Interviewer: The target is nucleoside 2-deoxyribosyltransferase from Burkholderiaceae: MKLYLAGPMTGLSKLNLRAFHEEAARLRAMGYEIANPVEFNVDRNAGWQACMRVDIPELVKCDGVRMLGDWESSPDATLERHIAMKLGMKVEYARQMMV

The starting nanobody, numbered sequentially along its chain, is: EVQLVESGGGLVQPGGSLRLSCAASGRTSNIDYMAWFRQAPGQEREFVAGIFWDDGSTLYADSVRGRFTNSRDNSKNTLYLQMNSLRAEDTAVYYCAAWAEVYSSSSGTYTIALYWGQGTLVTVSS

The two are predicted to dock like this:
């Protein structure tokens, strides 16, 4: 099962890099194949549209999406979640592990 | 710019050990995270191990946990992968990757750039 990681990135310190890498490692240890956007070979300075042109194809290849914490604050993550829902992909939330 | 050079690959028998090195040069003070990936023929590139440069905390793929040790030498800007109890399925080209902060004059902000080495071949065969 392949999951795409979605969460706040743009405008955060270090693009929220630790959150993405830690969640990817945790899910890979559980046996998931992970599409981790911070690992994609894309220039994140090339602009929103250029980044999304790389991210969306990788998203739609996955079986589901894993939403990182505070995804609601990210227009990019919200769009990715919307695409996943419309394609009938599985949607999971990292926040469900918090009380 | 950051340049990455891997070394230490070679031919080893099952159960053997190898130590890979990745030397970083250039603007290395801005590195935040470094990792090893590997790619066997006909397969996608797979995460092996990563290390955060600020606190040294490490992440491992489940397939290598307990056998591989990721470590660093900040004074030399070098990432190491000690590989023990090697198996045939560990045969791959091993790539070093680094995430470093860069300033974008076009956007007026900092972002993260991803750099890759050229890879070093590890063959585990009798």
């Amino acid at each position: 099962m392949k999951l795409y990681l979605a969460g706040p990135m743009t405008g955060l310190s270090k693009l929220n890099l630790r959150a993405f890498h830690e969640e990817a490692a945790r899910l890979r240890a559980m046996g998931y194949e992970i599409a981790n956007p911070v690992e994609f070979n894309v220039d994140r300075n090339a602009g929103w549209q250029a980044c999304m042109r790389v991210d969306i194809p990788e998203l739609v290849k996955c079986d589901g999406v894993r939403m990182l914490g505070d995804w609601e604050s990210s227009p990019d993550a919200t769009l990715e979640r919307h695409i996943a829902m419309k394609l009938g992909m599985k949607v999971e939330y990292a926040r469900q592990m918090m009380v | 710019e950051v340049q990455l050079v891997e070394s230490g690959g070679g031919l080893v028998q099952p159960g053997g050990s190898l130590r890979l090195s990745c030397a970083a040069s250039g603007r290395t003070s801005n590195i935040d995270y470094m990792a090893w990936f590997r790619q066997a023929p006909g397969q996608e590139r797979e995460f092996v191990a990563g290390i955060f440069w600020d606190d040294g905390s490490t992440l491992y793929a489940d397939s290598v946990r307990g056998r591989f040790t990721n470590s660093r030498d900040n004074s030399k800007n070098t990432l190491y992968l000690q590989m023990n109890s090697l198996r045939a399925e560990d045969t791959a080209v091993y790539y070093c990757a680094a995430w470093a902060e860069v300033y974008s004059s076009s956007s007026g902000t900092y972002t993260i750039a991803l750099y890759w080495g050229q890879g070093t071949l590890v063959t585990v065969s009798s």

Designer: Every structure and outcome here is predicted, not measured.

Interviewer: What does L114S do in the first round?

Designer: Leu114, in the binder's CDR3, rests against the target's Glu39. With serine, predicted affinity is far lower. No reliable pose emerges, perhaps because serine is too small and polar to cover the glutamate's carbon stem. Leucine stays.

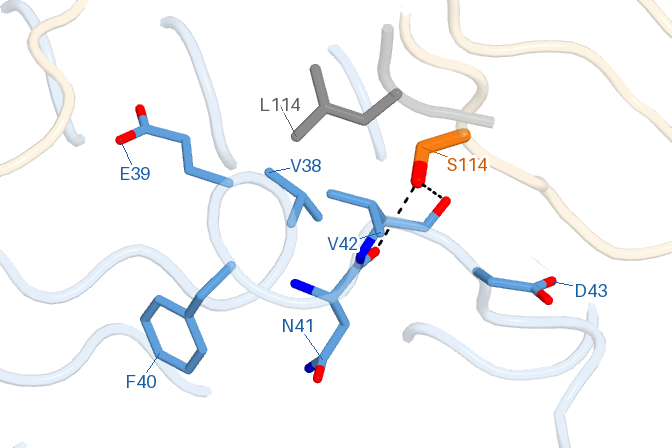
L114S near the target's Val38, Glu39 and Phe40, with the old side chain gray, the new one orange and target residues blue. The close-ups each come from a single predicted structure, whose polar contacts are dashed; the description keeps to bonds found in a majority of the models.

Interviewer: What about D32Y with E101Q?

Designer: Asp32 in CDR1 forms a salt bridge with the target's Lys14, which Glu101 in CDR3 only grazes. The pair is predicted to improve binding, and both carry forward. Tyr32 meets the target's Leu17 and hydrogen-bonds to His21, while Gln101 touches Lys14, Leu15 and Leu17 and bonds to Leu15's backbone. The binder's Tyr110 also gains a backbone bond to the target's Gly11. This broader fit may outweigh the lost salt bridge, though neither change can be credited alone.

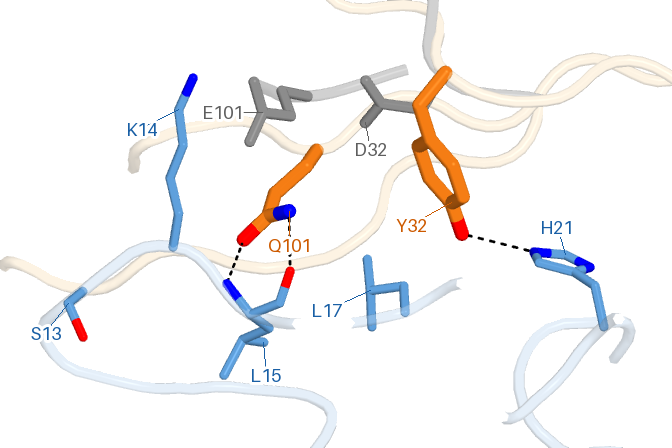
D32Y and E101Q near the target's Lys14, Leu15, Leu17 and His21, with the old binder overlaid on the new pose.

Interviewer: And Y32I with Y110I?

Designer: Tyr32 holds the target's Leu17 and His21, and Tyr110 in CDR3 follows the target loop from Gly11 to Lys14. The variant underperforms the best design so far in silico and is dropped. Ile32 touches Lys14 and Leu17 but misses His21, and Ile110 makes no lasting contact. Either loss could matter.

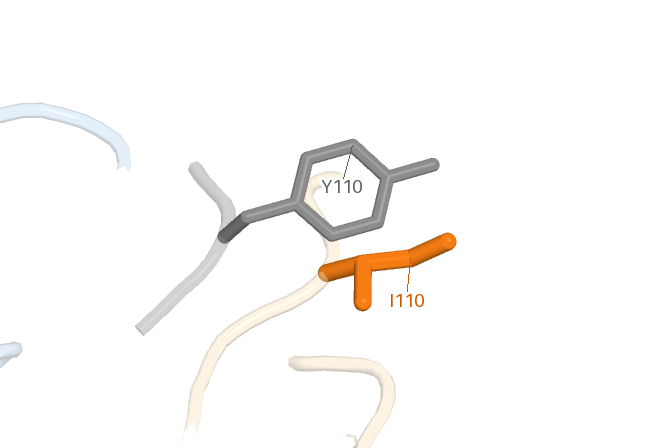
Y110I, with the old binder overlaid on the new pose and no target residue near enough to draw.

Interviewer: How does S57K fare?

Designer: Ser57 in CDR2 hydrogen-bonds to the target's Arg18. The predicted effect is positive, so lysine is kept. It reaches the target's Glu22 to form a salt bridge. Arg18's like charge is close, but the binder's Asp54 and Asp55 pair with that arginine and may soften the repulsion.

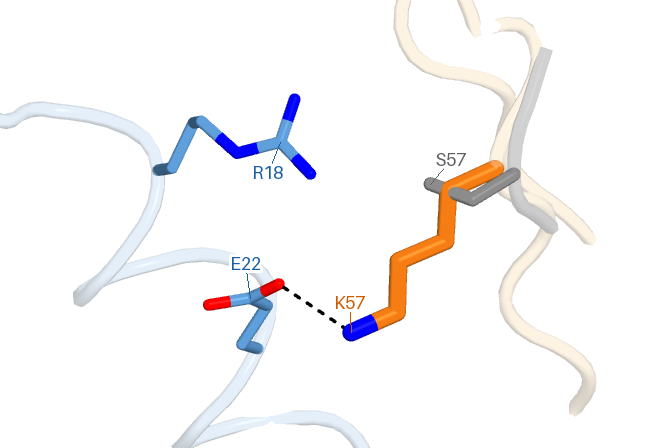
S57K beside the target's Arg18 and Glu22.

Interviewer: What happens with Y32D and T109R?

Designer: Tyr32 lies against the target's Leu17 and His21, and Thr109 in CDR3 against Gly11. Predicted affinity is much lower, so neither is retained. Asp32 restores the Lys14 salt bridge but gives up both tyrosine contacts, and Arg109 finds no stable partner. The charge pair apparently cannot make up for those losses.

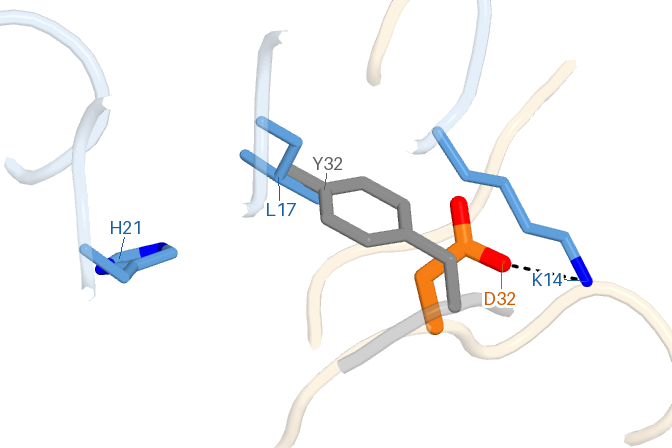
Y32D near the target's Lys14, Leu17 and His21.

Interviewer: Take Y33W with I112H.

Designer: Tyr33 in CDR1 touches the target's His21, and Ile112 in CDR3 sits among its Met9, Leu17 and Val38. The pair is predicted to impair binding severely and is discarded. With no dependable pose, I can only suggest that polar histidine suits that greasy patch poorly, or that tryptophan crowds its site.

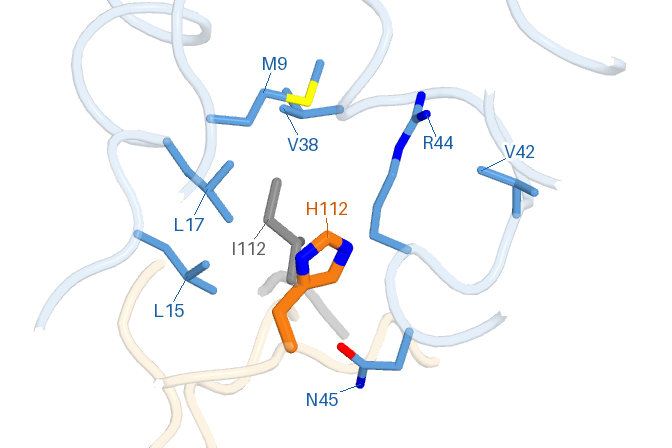
I112H among the target's Met9, Leu17, Val38 and Arg44.

Interviewer: What does V102T do?

Designer: Val102 in CDR3 just brushes the target's Asn45. Predicted affinity is essentially unchanged, and valine stays. Threonine makes no persistent contact, so a similarly shaped side chain at the interface's edge probably matters little.

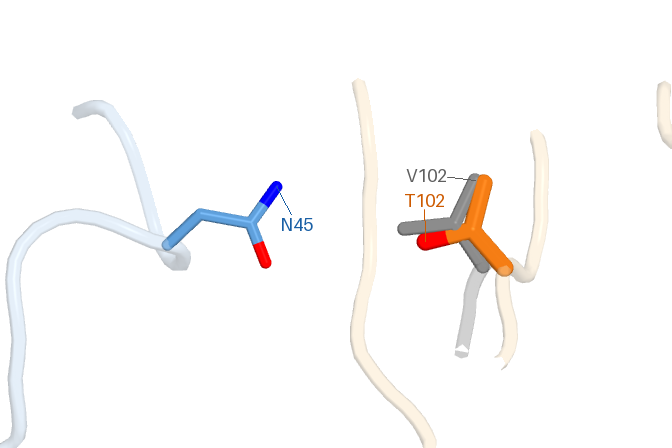
V102T near the target's Asn45.

Interviewer: And Y110P?

Designer: Tyr110 bonds backbone to backbone with the target's Gly11 and covers Leu12, Ser13 and Lys14. Proline underperforms in silico and is set aside. It touches only Gly11, lacking both the aromatic ring and a backbone NH to donate. New hydrogen bonds from the binder's Arg45 and Gln101 evidently don't compensate.

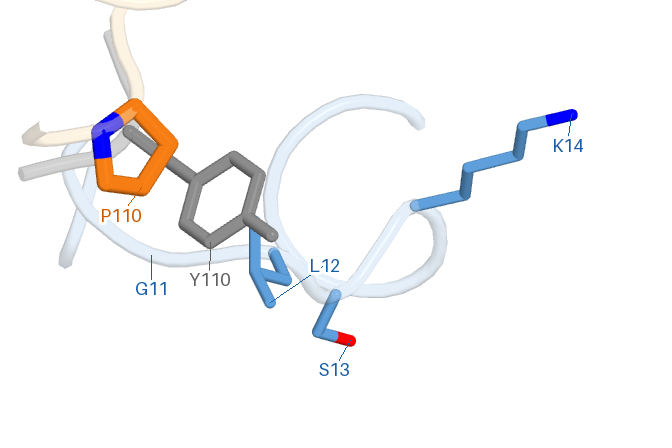
Y110P beside the target's Gly11, Leu12, Ser13 and Lys14.

Interviewer: What about Y32Q with L114Y?

Designer: Tyr32 contacts the target's Leu17 and His21, and Leu114 its Glu39. The predicted effect is strongly negative, so both are dropped. The model settles on no convincing pose. Glutamine may miss the ring's packing, or tyrosine may be too bulky at 114.

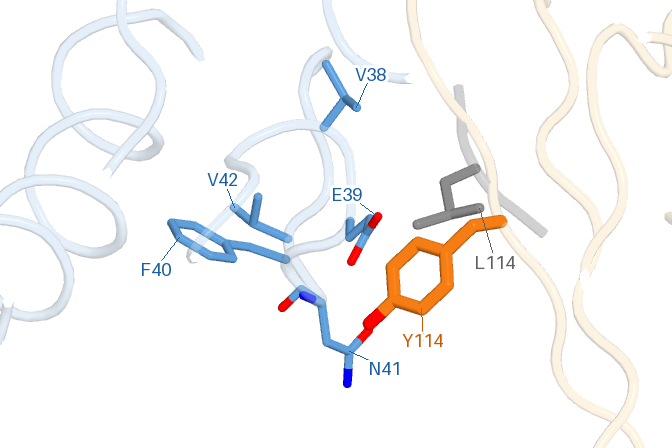
L114Y near the target's Val38, Glu39 and Phe40.

Interviewer: How about F52P with I112T?

Designer: Phe52 in CDR2 lies on the target helix carrying Arg18, His21 and Glu22, while Ile112 meets Met9, Leu17 and Val38. This variant greatly underperforms in silico and goes no further. Its pose is uncertain, but both changes remove hydrophobic surface, and proline could also distort CDR2.

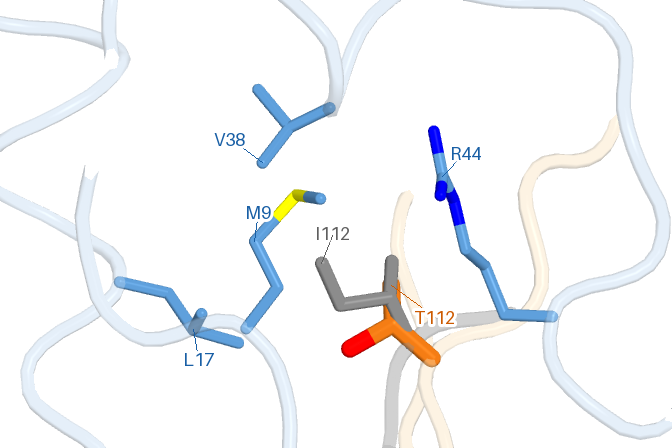
I112T near the target's Met9, Leu17 and Val38, with the variant overlaid on the earlier pose.

Interviewer: And Y32E with I112L?

Designer: Tyr32 and Ile112 share the target's Leu17, with the first also reaching His21 and the second Met9 and Val38. Predicted affinity is far lower, and the pair is rejected. Glu32 touches only Lys14, without a salt bridge, while Leu112 keeps Leu17 and Val38 but loses Met9. Losing the ring looks the bigger disruption, although their effects aren't separated.

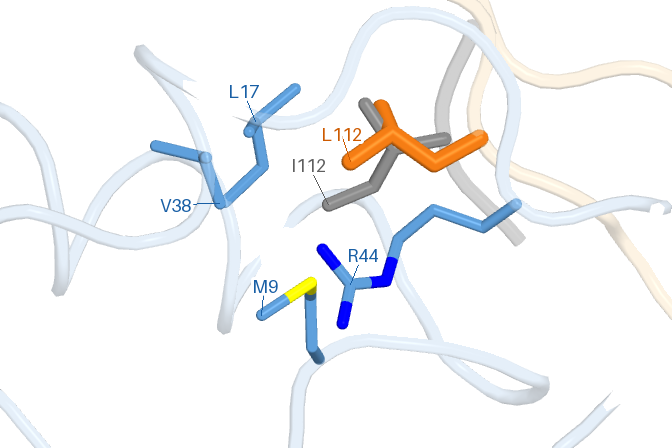
I112L among the target's Met9, Leu17, Val38 and Arg44.

Interviewer: What does Y32L do alone?

Designer: It replaces the ring that touches the target's Leu17 and bonds to His21. The change is predicted to impair binding, so tyrosine stays. Leu32 reaches Lys14 and Leu17 but not His21, and the binder's Tyr110 loses its Gly11 bond. Hydrophobicity alone seems insufficient, and Tyr32 may also help position CDR3.

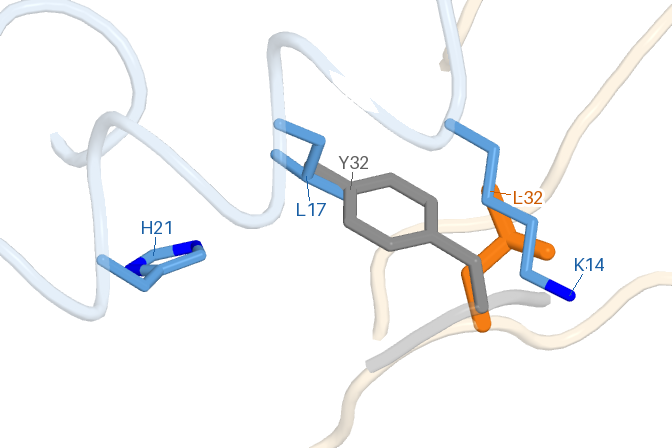
Y32L near the target's Lys14, Leu17 and His21.

Interviewer: What about Y110A with L114P?

Designer: Tyr110 spans the target's Gly11 to Lys14, and Leu114 leans on Glu39. The predicted effect is large and negative, so neither carries forward. No trustworthy pose remains, possibly because both ends of this CDR3 stretch lose packing and proline constrains the backbone.

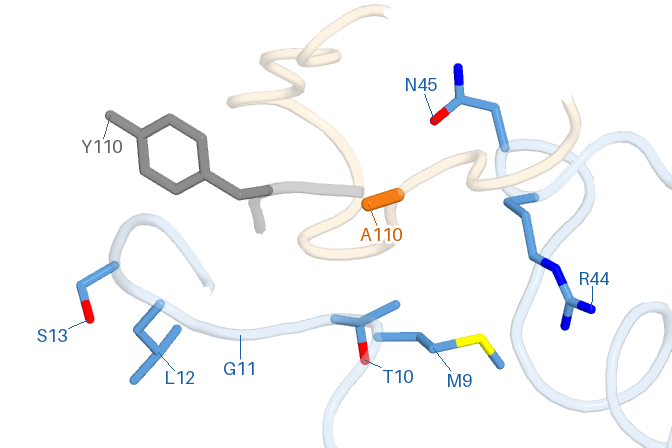
Y110A near the target's Gly11, Leu12 and Ser13, with the variant overlaid on the earlier pose.

Interviewer: And Y110G?

Designer: Tyr110 offers a backbone bond to the target's Gly11 and packing along Leu12 to Lys14. With glycine, predicted affinity is lower, so tyrosine remains. The bond survives but the packing disappears, suggesting that the side chain matters in its own right, although glycine's flexibility may also cost something.

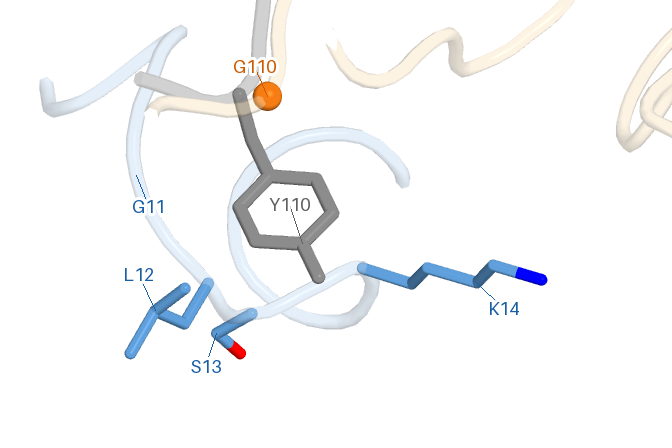
Y110G beside the target's Gly11, Leu12, Ser13 and Lys14.

Interviewer: How do Y33F and W99F fare together?

Designer: Tyr33 touches the target's His21. Trp99 in CDR3 contacts His21, Val38 and Glu39 and bonds to Val38's backbone. The pair outperforms the best design so far in silico and replaces it. Both phenylalanines keep His21, and Phe99 keeps Glu39 while losing Val38. The binder's Tyr110 gains the target's Leu15 and a backbone hydrogen bond with Thr10, and Ile112 trades Met9 for Arg44. Smaller rings may let CDR3 settle more closely, but the credit belongs to the pair.

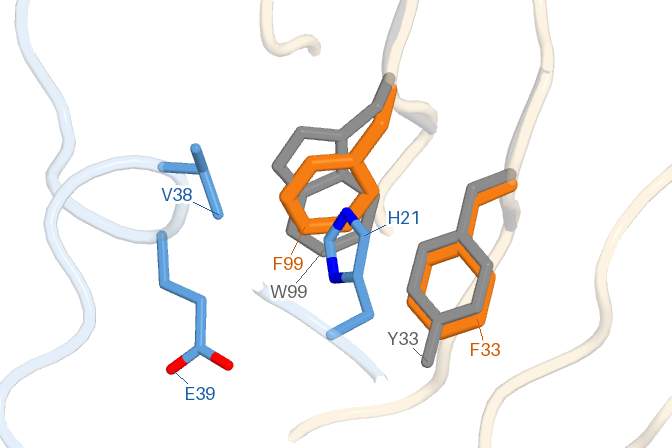
Y33F and W99F near the target's His21, Val38 and Glu39.

Interviewer: What does F33W do?

Designer: Phe33 rests on the target's His21. The predicted effect is negative, so phenylalanine stays. Trp33 keeps that contact and adds a hydrogen bond, yet the binder's Leu59 shifts from His21 to Glu22, and Ile112 from Arg44 to Met9. The larger ring may displace its neighbors, though the contacts give no firm explanation.

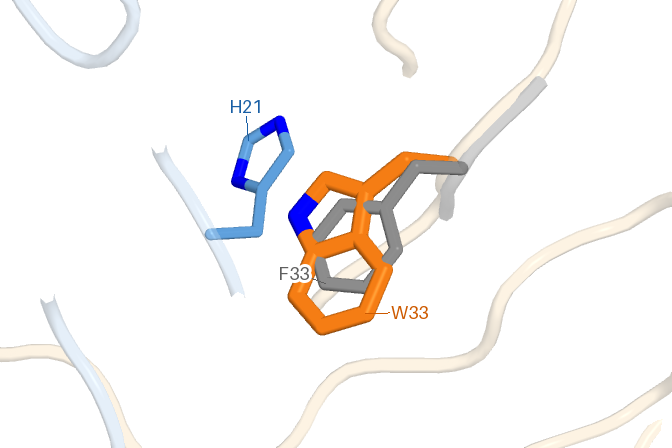
F33W beside the target's His21.

Interviewer: And Y32I alone?

Designer: Tyr32 still touches the target's Leu17 and hydrogen-bonds to His21. Isoleucine is predicted to impair binding sharply and is not kept. No credible pose emerges, consistent with a need for tyrosine's reach and hydroxyl. Why it costs more here than in the earlier pairing with Y110I is unclear.

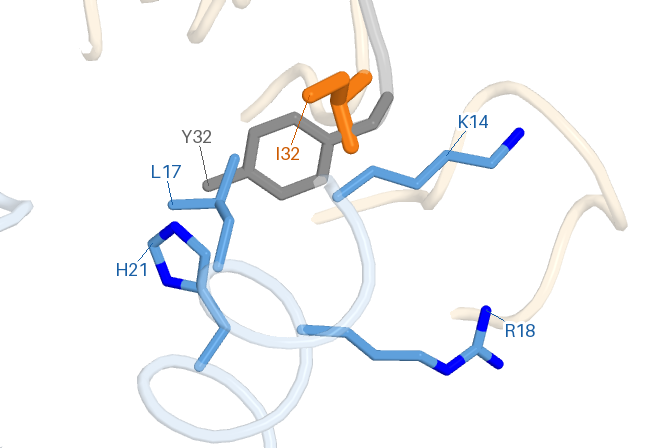
Y32I near the target's Lys14, Leu17, Arg18 and His21.

Interviewer: Which design is best overall?

Designer: The one carrying D32Y, Y33F, S57K, W99F and E101Q. It far outperforms the start in silico, with a confidently modelled interface: EVQLVESGGGLVQPGGSLRLSCAASGRTSNIYFMAWFRQAPGQEREFVAGIFWDDGKTLYADSVRGRFTNSRDNSKNTLYLQMNSLRAEDTAVYYCAAFAQVYSSSSGTYTIALYWGQGTLVTVSS

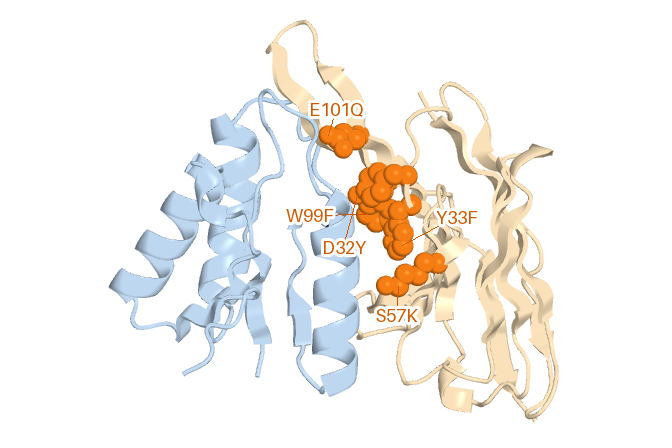
The final complex, with the target pale blue, the binder pale orange and side chains differing from the start as orange spheres.

Interviewer: What does this target want from a binder?

Designer: The predictions favor aromatic rings around the target's His21: tyrosine at binder position 32, which also hydrogen-bonds to it, and phenylalanines at 33, 52 and 99. On the same helix, they favor Lys57 opposite Glu22, alongside Asp54 and Asp55, which pair with Arg18 but are never varied.

In CDR3, they favor Tyr110 along the target loop from Thr10 to Leu15, Gln101 bonding to Leu15's backbone, Ile112 against Leu17 and Val38, and Leu114 on Glu39. Support for positions 52, 99, 101 and 112 comes only from paired changes, and position 102 tolerates threonine.

They disfavor aliphatic replacements at 32, tryptophan at 33, glycine or proline at 110 and serine at 114. Variants with acidic residues at 32 or polar ones at 112 also fare poorly in the models. A single salt bridge or hydrogen bond appears not to repay the loss of well-fitted packing.